User: The target is Ribonuclease 3, with this sequence: MLKKFITQYWEKLAKSMLDPPQDPKTSLQEWTQKNKLPLPEYELVKQTGPAHNPEFTISVCIEDYGKVSACASSKKIAEQKAAELMLEKIGKDASV

The starting antibody Fv, numbered sequentially along each chain, is: VH: EVQLQESGTELVKPGASVKISCKASGYDSNSDFFHWVKQRPEQGLEWIGYIFSFFGWTKYNEKFKVKATLTADQSSSTAYMQLNSLTSEDSAVYFCKRNNALNKDDNYWGQGTTLTVSS VL: DIELTQSPSSLSASLGGKVTITCKASQDVGNYLGWYQHKPGKGPRLLIHYASSLRPGIPSRFRGSGSGRDYSFSISNLEGGDIATYYCLQTESPNTFGGGTKLEIK

Folding the sequences together gives this model.
């Protein structure tokens, strides 16, 4: 179940790119460093659900740029999703 | 001062390929997105795709996924669009557009490259 | 790709008047919608971004509104310099232009 979800997630990301995708947290960090921005800051916003089936809501914030949030069954997956959403926001903001 | 220099007017034969360039001058940037837009007479504007030059990531309008290939050379601040298997339907003015993710006021357009596909 | 249905395709109006152009998206675009002016022989000019935010230097007689799938753009106190073709552009996923609206002044 989790392996299939992770595989589908990366397949979706790969379909939108020419090169094989990097981990979105690494990509976001690399972009902030090259632009001399502070590193992305991840924060646990809330945790819900039973202990054996939790839901984590994680936000990522880049000072002076913005903030987005994502939910997942683990903190690590929620952080990766939040980073991907931030990279998508960067693209949308640069498209007008 | 930022300027976009597109490659000059192209006259090409059907079936050929062409590579159009768009060079940004005046600074280097790690947050530039280069967009390509097609304009045919009487048919309005069509968005082709963009490239995020820092990563080389591209997104395409589905209509152009096979027709166009976008690349960029970050060291020279130049974006490229290759158009393949040219037909008369590809005759158009092609604009490049530059945006910066960190400066929302950066919205610069080239003057367009006219492509004519003729036997 | 998200389709934008822009209406009308052409308009004829009088100096000093008001016109309204609509843009309907095939799905919710989350206010990631802008309005462009395009005049012959010039590059396109962005007037409004994020549905309603006026770009620096653009007169307030240009206005945008809407949300979700339904967006509107209006020009009040029409001037001769407003003769152009106007386009909506969505940037939610991926980018698409509307079909355009050609504005003429009689």
């Amino acid at each position: 179940m989790l392996k299939k979800f992770i595989t589908q997630y990366w397949e979706k990301l790969a379909k939108s790119m020419l090169d094989p995708p990097q981990d979105p947290k690494t990509s976001l960090q690399e972009w902030t460093q090259k632009n001399k921005l502070p590193l992305p800051e991840y924060e646990l916003v809330k945790q819900t659900g039973p202990a054996h089936n939790p839901e984590f809501t994680i936000s990522v914030c880049i000072e002076d740029y913005g903030k987005v949030s994502a939910c997942a069954s683990s903190k690590k997956i929620a952080e990766q999703k939040a980073a991907e959403l931030m990279l998508e926001k960067i693209g949308k903001d640069a498209s007008v | 001062e930022v300027q976009l220099q597109e490659s000059g007017t192209e006259l090409v034969k059907p079936g050929a390929s062409v590579k159009i360039s768009c060079k940004a001058s005046g600074y280097d940037s790690n947050s530039d997105f280069f967009h390509w837009v097609k304009q045919r007479p009487e048919q309005g504007l069509e968005w082709i795709g963009y490239i995020f030059s820092f990563f080389g990531w591209t997104k395409y309008n589905e209509k152009f996924k096979v027709k166009a290939t976008l690349t960029a050379d970050q060291s020279s601040s130049t974006a490229y669009m290759q158009l393949n298997s040219l037909t008369s339907e590809d005759s158009a003015v092609y604009f490049c557009k530059r945006n910066n993710a960190l400066n929302k006021d950066d919205n610069y357009w080239g003057q367009g490259t006219t492509l004519t596909v003729s036997s | 790709d998200i389709e934008l249905t822009q209406s009308p395709s052409s308009l004829s109006a009088s100096l000093g008047g008001k016109v309204t152009i609509t843009c309907k998206a095939s799905q919710d675009v989350g206010n990631y919608l802008g309005w462009y002016q395009h005049k012959p022989g010039k590059g396109p000019r962005l007037l409004i971004h994020y549905a309603s935010s006026l770009r620096p230097g653009i007169p307030s007689r240009f206005r945008g509104s809407g949300s979700g799938r339904d967006y509107s753009f209006s020009i009040s106190n029409l001037e001769g310099g407003d003769i152009a073709t106007y386009y909506c552009l969505q940037t939610e996923s991926p980018n698409t232009f509307g079909g355009g609206t050609k504005l003429e002044i009689k």

Model: All structures and binding effects here are computed predictions, not measurements.

User: What does heavy-chain F33I + light-chain Y32L do in the first round?

Model: It is predicted to be neutral, so the start remains the running best. In CDR-H1, F33 rests against target I90, G91 and A94, whereas the smaller isoleucine only grazes G91 and A94. In CDR-L1, leucine keeps tyrosine's contact with target K92.

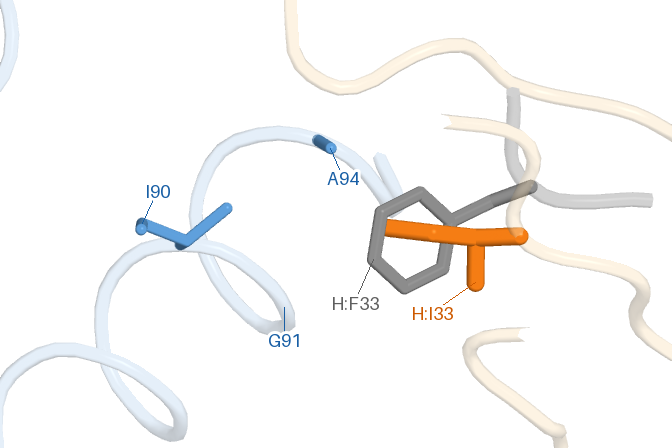
Heavy-chain F33I near target I90, G91 and A94, with the old side chain gray, the new one orange and target residues blue. Each close-up shows one of several predicted models, with close polar atoms joined by dashes; some don't hold up in repeat predictions, and the text doesn't count them.

User: And light-chain T91V + N95Q, in CDR-L3?

Model: This ranks better and becomes the running best. Valine meets target S95 and V96 as threonine does, but with a methyl replacing the hydroxyl. The longer glutamine hydrogen-bonds to target S95, which asparagine hardly reaches. The pose shifts and heavy-chain H35 also bonds to S95, so neither mutation can take sole credit.

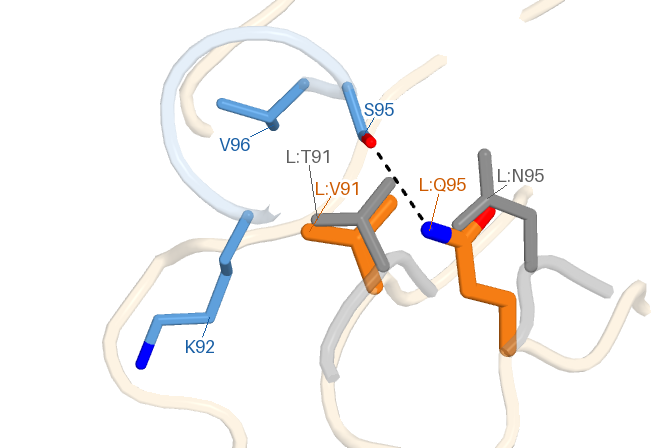
Light-chain T91V + N95Q with target K92, S95 and V96.

User: What about heavy-chain L102V + light-chain Y32D?

Model: The pair scores below the running best. Shortening L102 in CDR-H3 keeps target N35 but loses W31. Aspartate forms a salt bridge with target K92, yet gives up tyrosine's packing on V96 and hydrogen bond to D93. The added charge apparently cannot offset these losses.

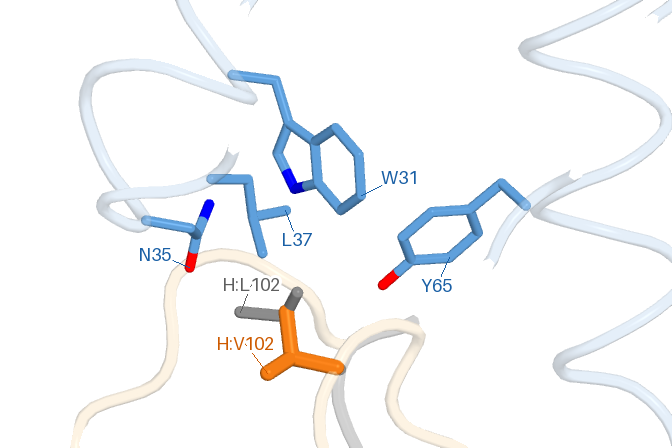
Heavy-chain L102V with target W31, N35, L37 and Y65.

User: How does heavy-chain N107F + light-chain Y32F fare?

Model: It ranks far worse, and no reliable pose emerges. N107 in CDR-H3 only brushes target S95, and a ring may not fit there. Y32F removes the hydroxyl that can bond to target D93. Either could be responsible.

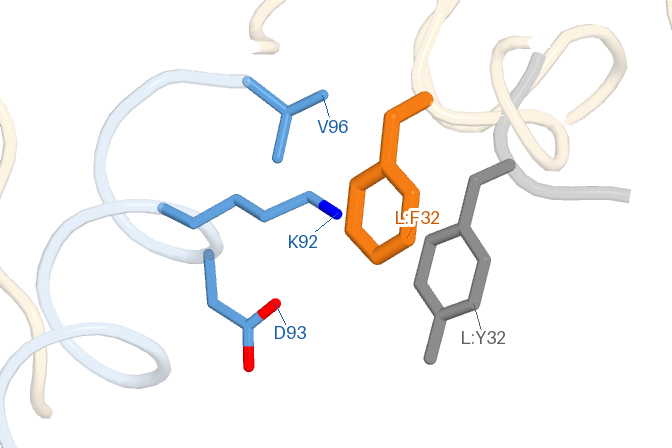
Light-chain Y32F with target K92, D93 and V96.

User: What happens with heavy-chain F52I + F55W, in CDR-H2?

Model: These are predicted to weaken binding greatly. In the running best, F52 lies against target W31, and F55 against S27 and L87. Reshaping both may spoil the fit to those helices, but the variant's placement is too uncertain to tell.

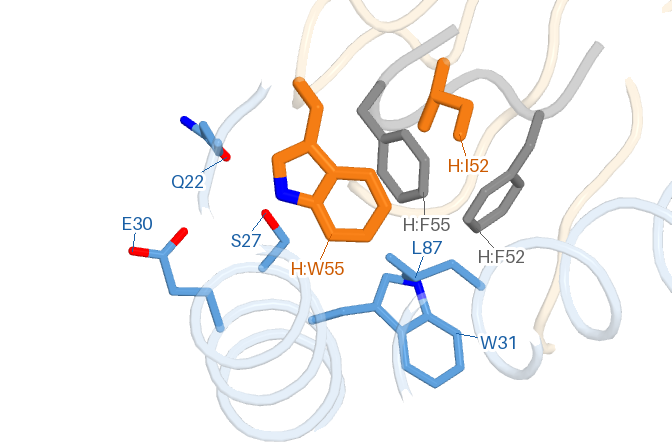
Heavy-chain F52I + F55W with target Q22, S27, E30, W31 and L87.

User: And light-chain Y32W + L33V?

Model: They score far below the running best. Tryptophan packs against target K92 and D93, but lacks tyrosine's hydrogen bond to D93 and contact with V96. Valine loses leucine's faint touch on V96. The pose moves, perhaps to accommodate the larger ring.

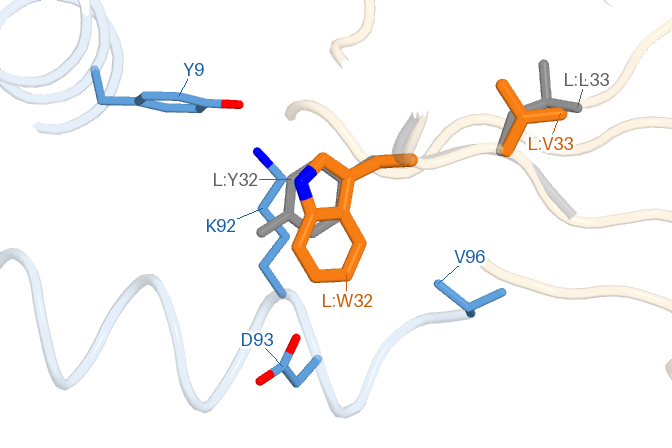
Light-chain Y32W + L33V with target Y9, K92, D93 and V96, the old binder overlaid on the new pose.

User: What does heavy-chain F33V + light-chain V91T give?

Model: It is predicted to be strongly deleterious. Valine at 33 keeps target A94 but loses I90 and G91. The restored threonine still meets target S95 and V96, though light-chain Y32 and Y50 both lose V96. A nonpolar residue at 91 may help enclose that valine.

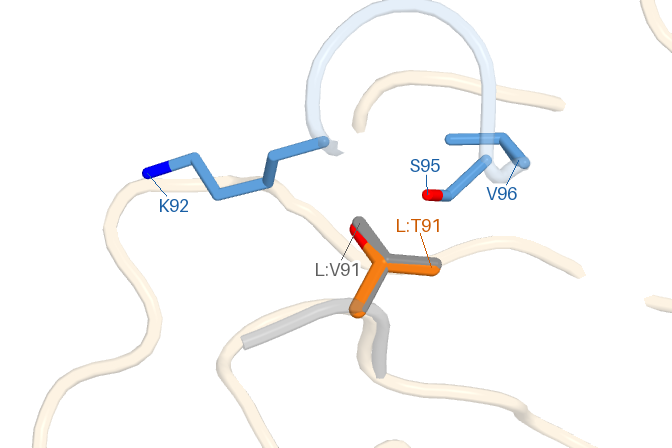
Light-chain V91T with target K92, S95 and V96, the old binder overlaid on the new pose.

User: Suppose heavy-chain F33V comes with light-chain Y32N instead?

Model: That ranks worse than the running best, though less severely. Valine again reaches only target A94. Asparagine just skims target K92, giving up D93 and V96. Both mutations replace rings with small side chains, probably leaving this helix poorly covered.

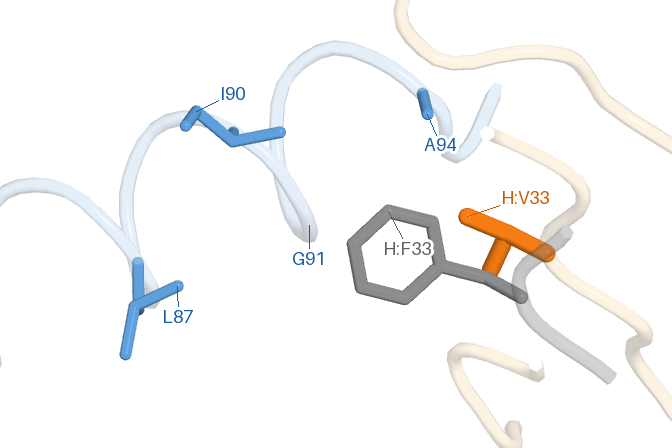
Heavy-chain F33V with target L87, I90, G91 and A94.

User: How about heavy-chain L102H + light-chain V91L?

Model: This ranks far worse, with no dependable pose. Histidine puts a polar ring where leucine meets target W31 and N35, and leucine at 91 adds bulk beside target S95 and V96. Either might disturb a close fit.

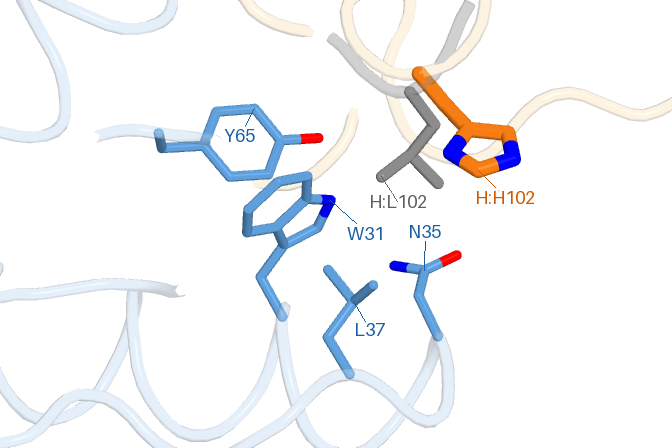
Heavy-chain L102H with target W31, N35, L37 and Y65, the variant overlaid on the earlier design's pose.

User: What comes of light-chain G34A + Y50F?

Model: It scores level with the running best, which stays. Alanine in CDR-L1 adds a slight touch on target V96, where glycine has no steady contact. Phenylalanine in CDR-L2 keeps V96 and adds D93 as the pose shifts, suggesting that this tyrosine's hydroxyl is dispensable.

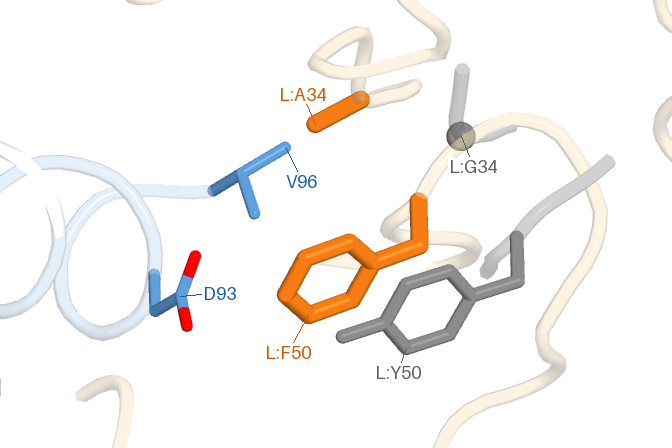
Light-chain G34A + Y50F with target D93 and V96.

User: And heavy-chain N30Y + F54W?

Model: These are predicted to be neutral and are not carried forward. In CDR-H1, tyrosine trades asparagine's hydrogen bond to target N35 for packing against K34. In CDR-H2, tryptophan retains K34 but loses E30 and W31. Rings lying along the lysine's hydrocarbon stem may compensate.

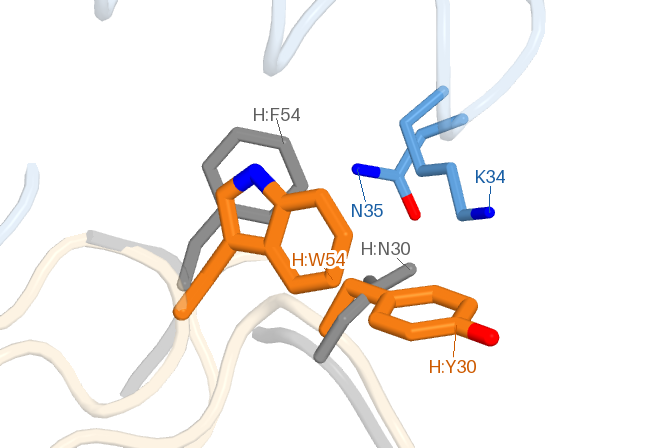
Heavy-chain N30Y + F54W with target K34 and N35, the old binder overlaid on the new pose.

User: What does heavy-chain N30L + L102F do?

Model: It scores far below the running best. Leucine at 30 loses the bond to target N35 and scarcely meets K34. Phenylalanine at 102 keeps target W31 and N35 and adds L37 and Y65. The contacts do not explain so large a drop.

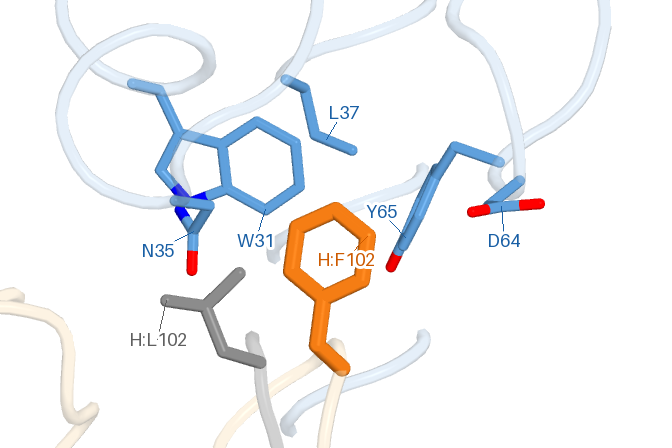
Heavy-chain L102F with target W31, N35, L37, D64 and Y65.

User: How does heavy-chain N99W + light-chain E92D do?

Model: It is predicted to weaken binding sharply, and the pose is unresolved. N99 in CDR-H3 packs against target A94 and bonds to its backbone, where tryptophan may be too large. Shortening E92 in CDR-L3 could also strain its salt bridge with target K92.

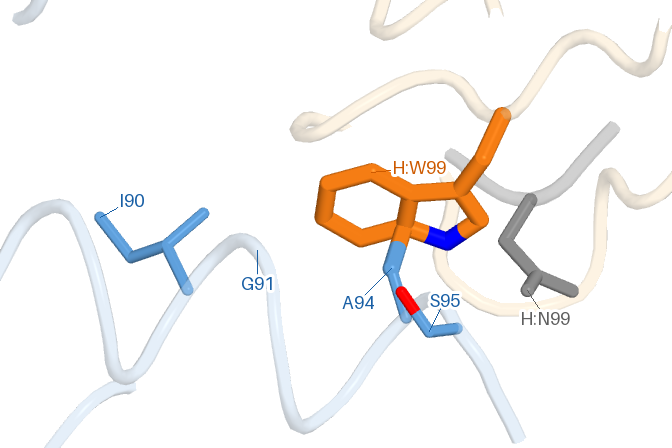
Heavy-chain N99W with target I90, G91, A94 and S95.

User: What about heavy-chain N30T + light-chain Q95N?

Model: This ranks far worse. Threonine exchanges the bond to target N35 for contact with K34. With asparagine back at 95, both that residue and heavy-chain H35 lose their hydrogen bonds to target S95. Since the N30Y pair tolerates losing the N35 bond, glutamine's removal is the likelier cause.

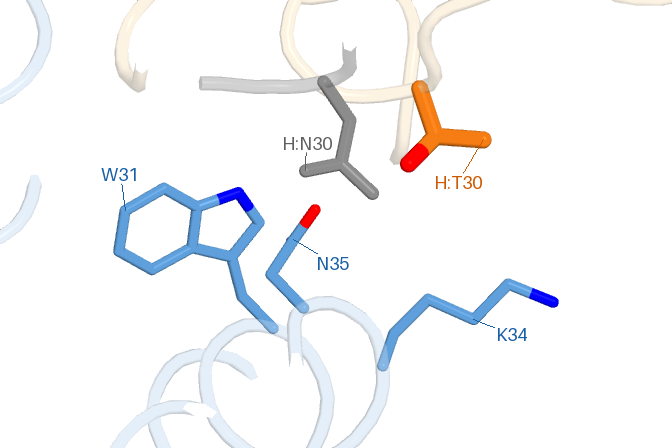
Heavy-chain N30T with target W31, K34 and N35.

User: And heavy-chain L102M + light-chain V91I?

Model: The pair is predicted to be strongly deleterious. Methionine keeps target W31 and N35 and adds L37. Isoleucine keeps target V96 but swaps S95 for K92, while light-chain Q95 loses its bond to S95, and light-chain Y32 and Y50 lose V96. The extra bulk at 91 may unsettle its neighbors.

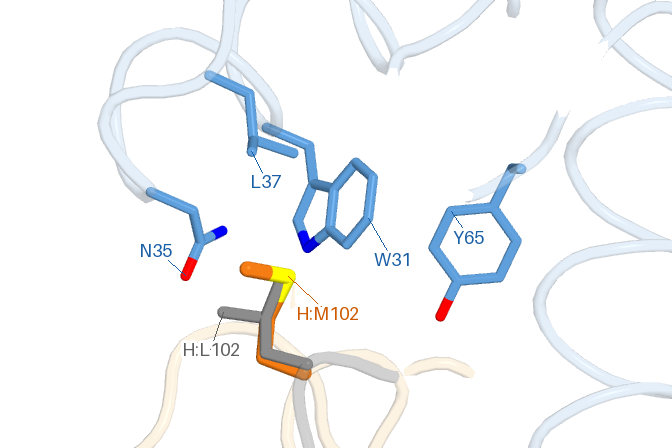
Heavy-chain L102M with target W31, N35, L37 and Y65.

User: What happens with heavy-chain N30H + A101P?

Model: It scores below the running best. Histidine meets target K34 instead of bonding to N35. In CDR-H3, A101 packs against target W31 and makes a backbone hydrogen bond to Y65. Proline, rigid and lacking a backbone NH, instead lies against target I90, D93 and A94 in a shifted pose, so it may redirect the loop.

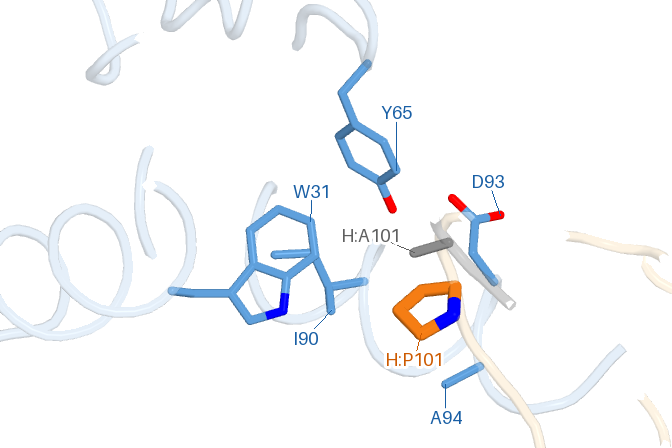
Heavy-chain A101P with target W31, Y65, I90, D93 and A94.

User: How does heavy-chain S31N + N99D fare?

Model: It ranks better and becomes the running best. In CDR-H1, asparagine keeps serine's hydrogen bond to target W31 and adds one to N35. Aspartate still rests against target A94, but bonds to S95 instead of the A94 backbone. These polar pairings may outweigh lost packing, such as heavy-chain F52 on W31, though their separate effects are unknown.

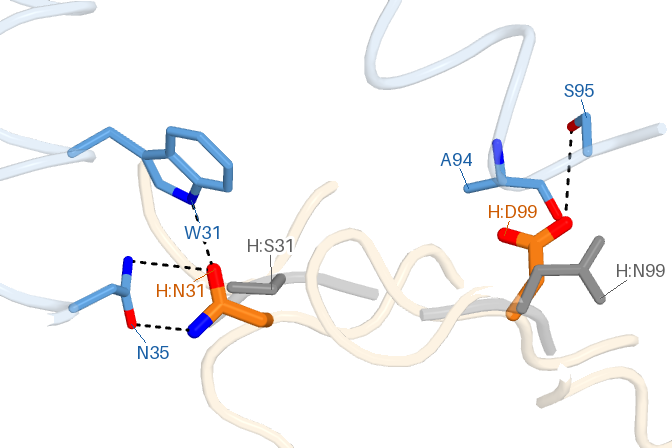
Heavy-chain S31N + N99D with target W31, N35, A94 and S95.

User: And heavy-chain T58R + K104I?

Model: This ranks worse than the new running best. In CDR-H2, threonine hydrogen-bonds to target D19, which arginine barely reaches despite its complementary charge. In CDR-H3, lysine bonds to the backbone of target D64 and lies against Y65. Isoleucine loses both and only brushes D93 and A94. The missing hydrogen bonds plausibly contribute to the drop.

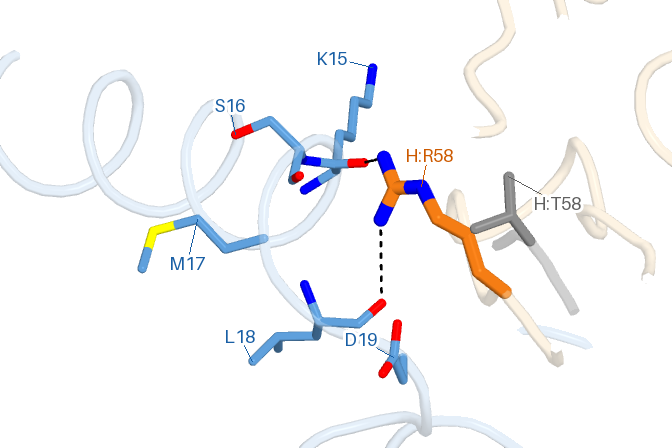
Heavy-chain T58R with target K15, S16, M17, L18 and D19.

User: Which design is best overall, and what does this target want?

Model: The best carries light-chain T91V + N95Q and heavy-chain S31N + N99D. It ranks far better than the start, with a confidently predicted interface: VH: EVQLQESGTELVKPGASVKISCKASGYDSNNDFFHWVKQRPEQGLEWIGYIFSFFGWTKYNEKFKVKATLTADQSSSTAYMQLNSLTSEDSAVYFCKRDNALNKDDNYWGQGTTLTVSS VL: DIELTQSPSSLSASLGGKVTITCKASQDVGNYLGWYQHKPGKGPRLLIHYASSLRPGIPSRFRGSGSGRDYSFSISNLEGGDIATYYCLQVESPQTFGGGTKLEIK

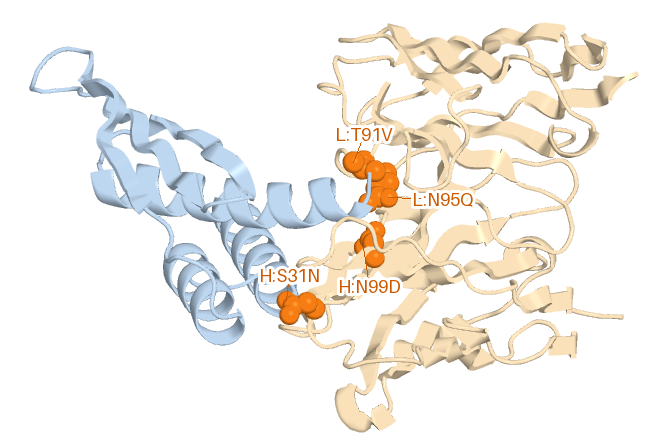
The final complex, with the target pale blue, the binder pale orange and side chains differing from the start as orange spheres.

Around target K92 to V96, the predictions favor compact polar partners for S95: heavy-chain H35 and D99 and light-chain Q95. They also favor a small nonpolar light-chain V91 against V96, light-chain Y32 combining packing with a bond to D93, and light-chain E92 opposite K92.

Around target W31 and N35, they favor hydrogen bonds from heavy-chain N31 and moderate nonpolar bulk from heavy-chain A101 and L102. Heavy-chain rings F33, F54, F55 and W57 cover the helices, while heavy-chain T58 and K104 bond to target D19 and D64.

Since mutations come in pairs, the cautions are inferences: avoid enlarging light-chain 91, shortening light-chain Q95, replacing light-chain Y32 or heavy-chain L102, and putting valine at heavy-chain 33, tryptophan at heavy-chain 99 or proline at heavy-chain 101. The predictions favor side chains that preserve their neighbors' fit over those that merely touch more of the target.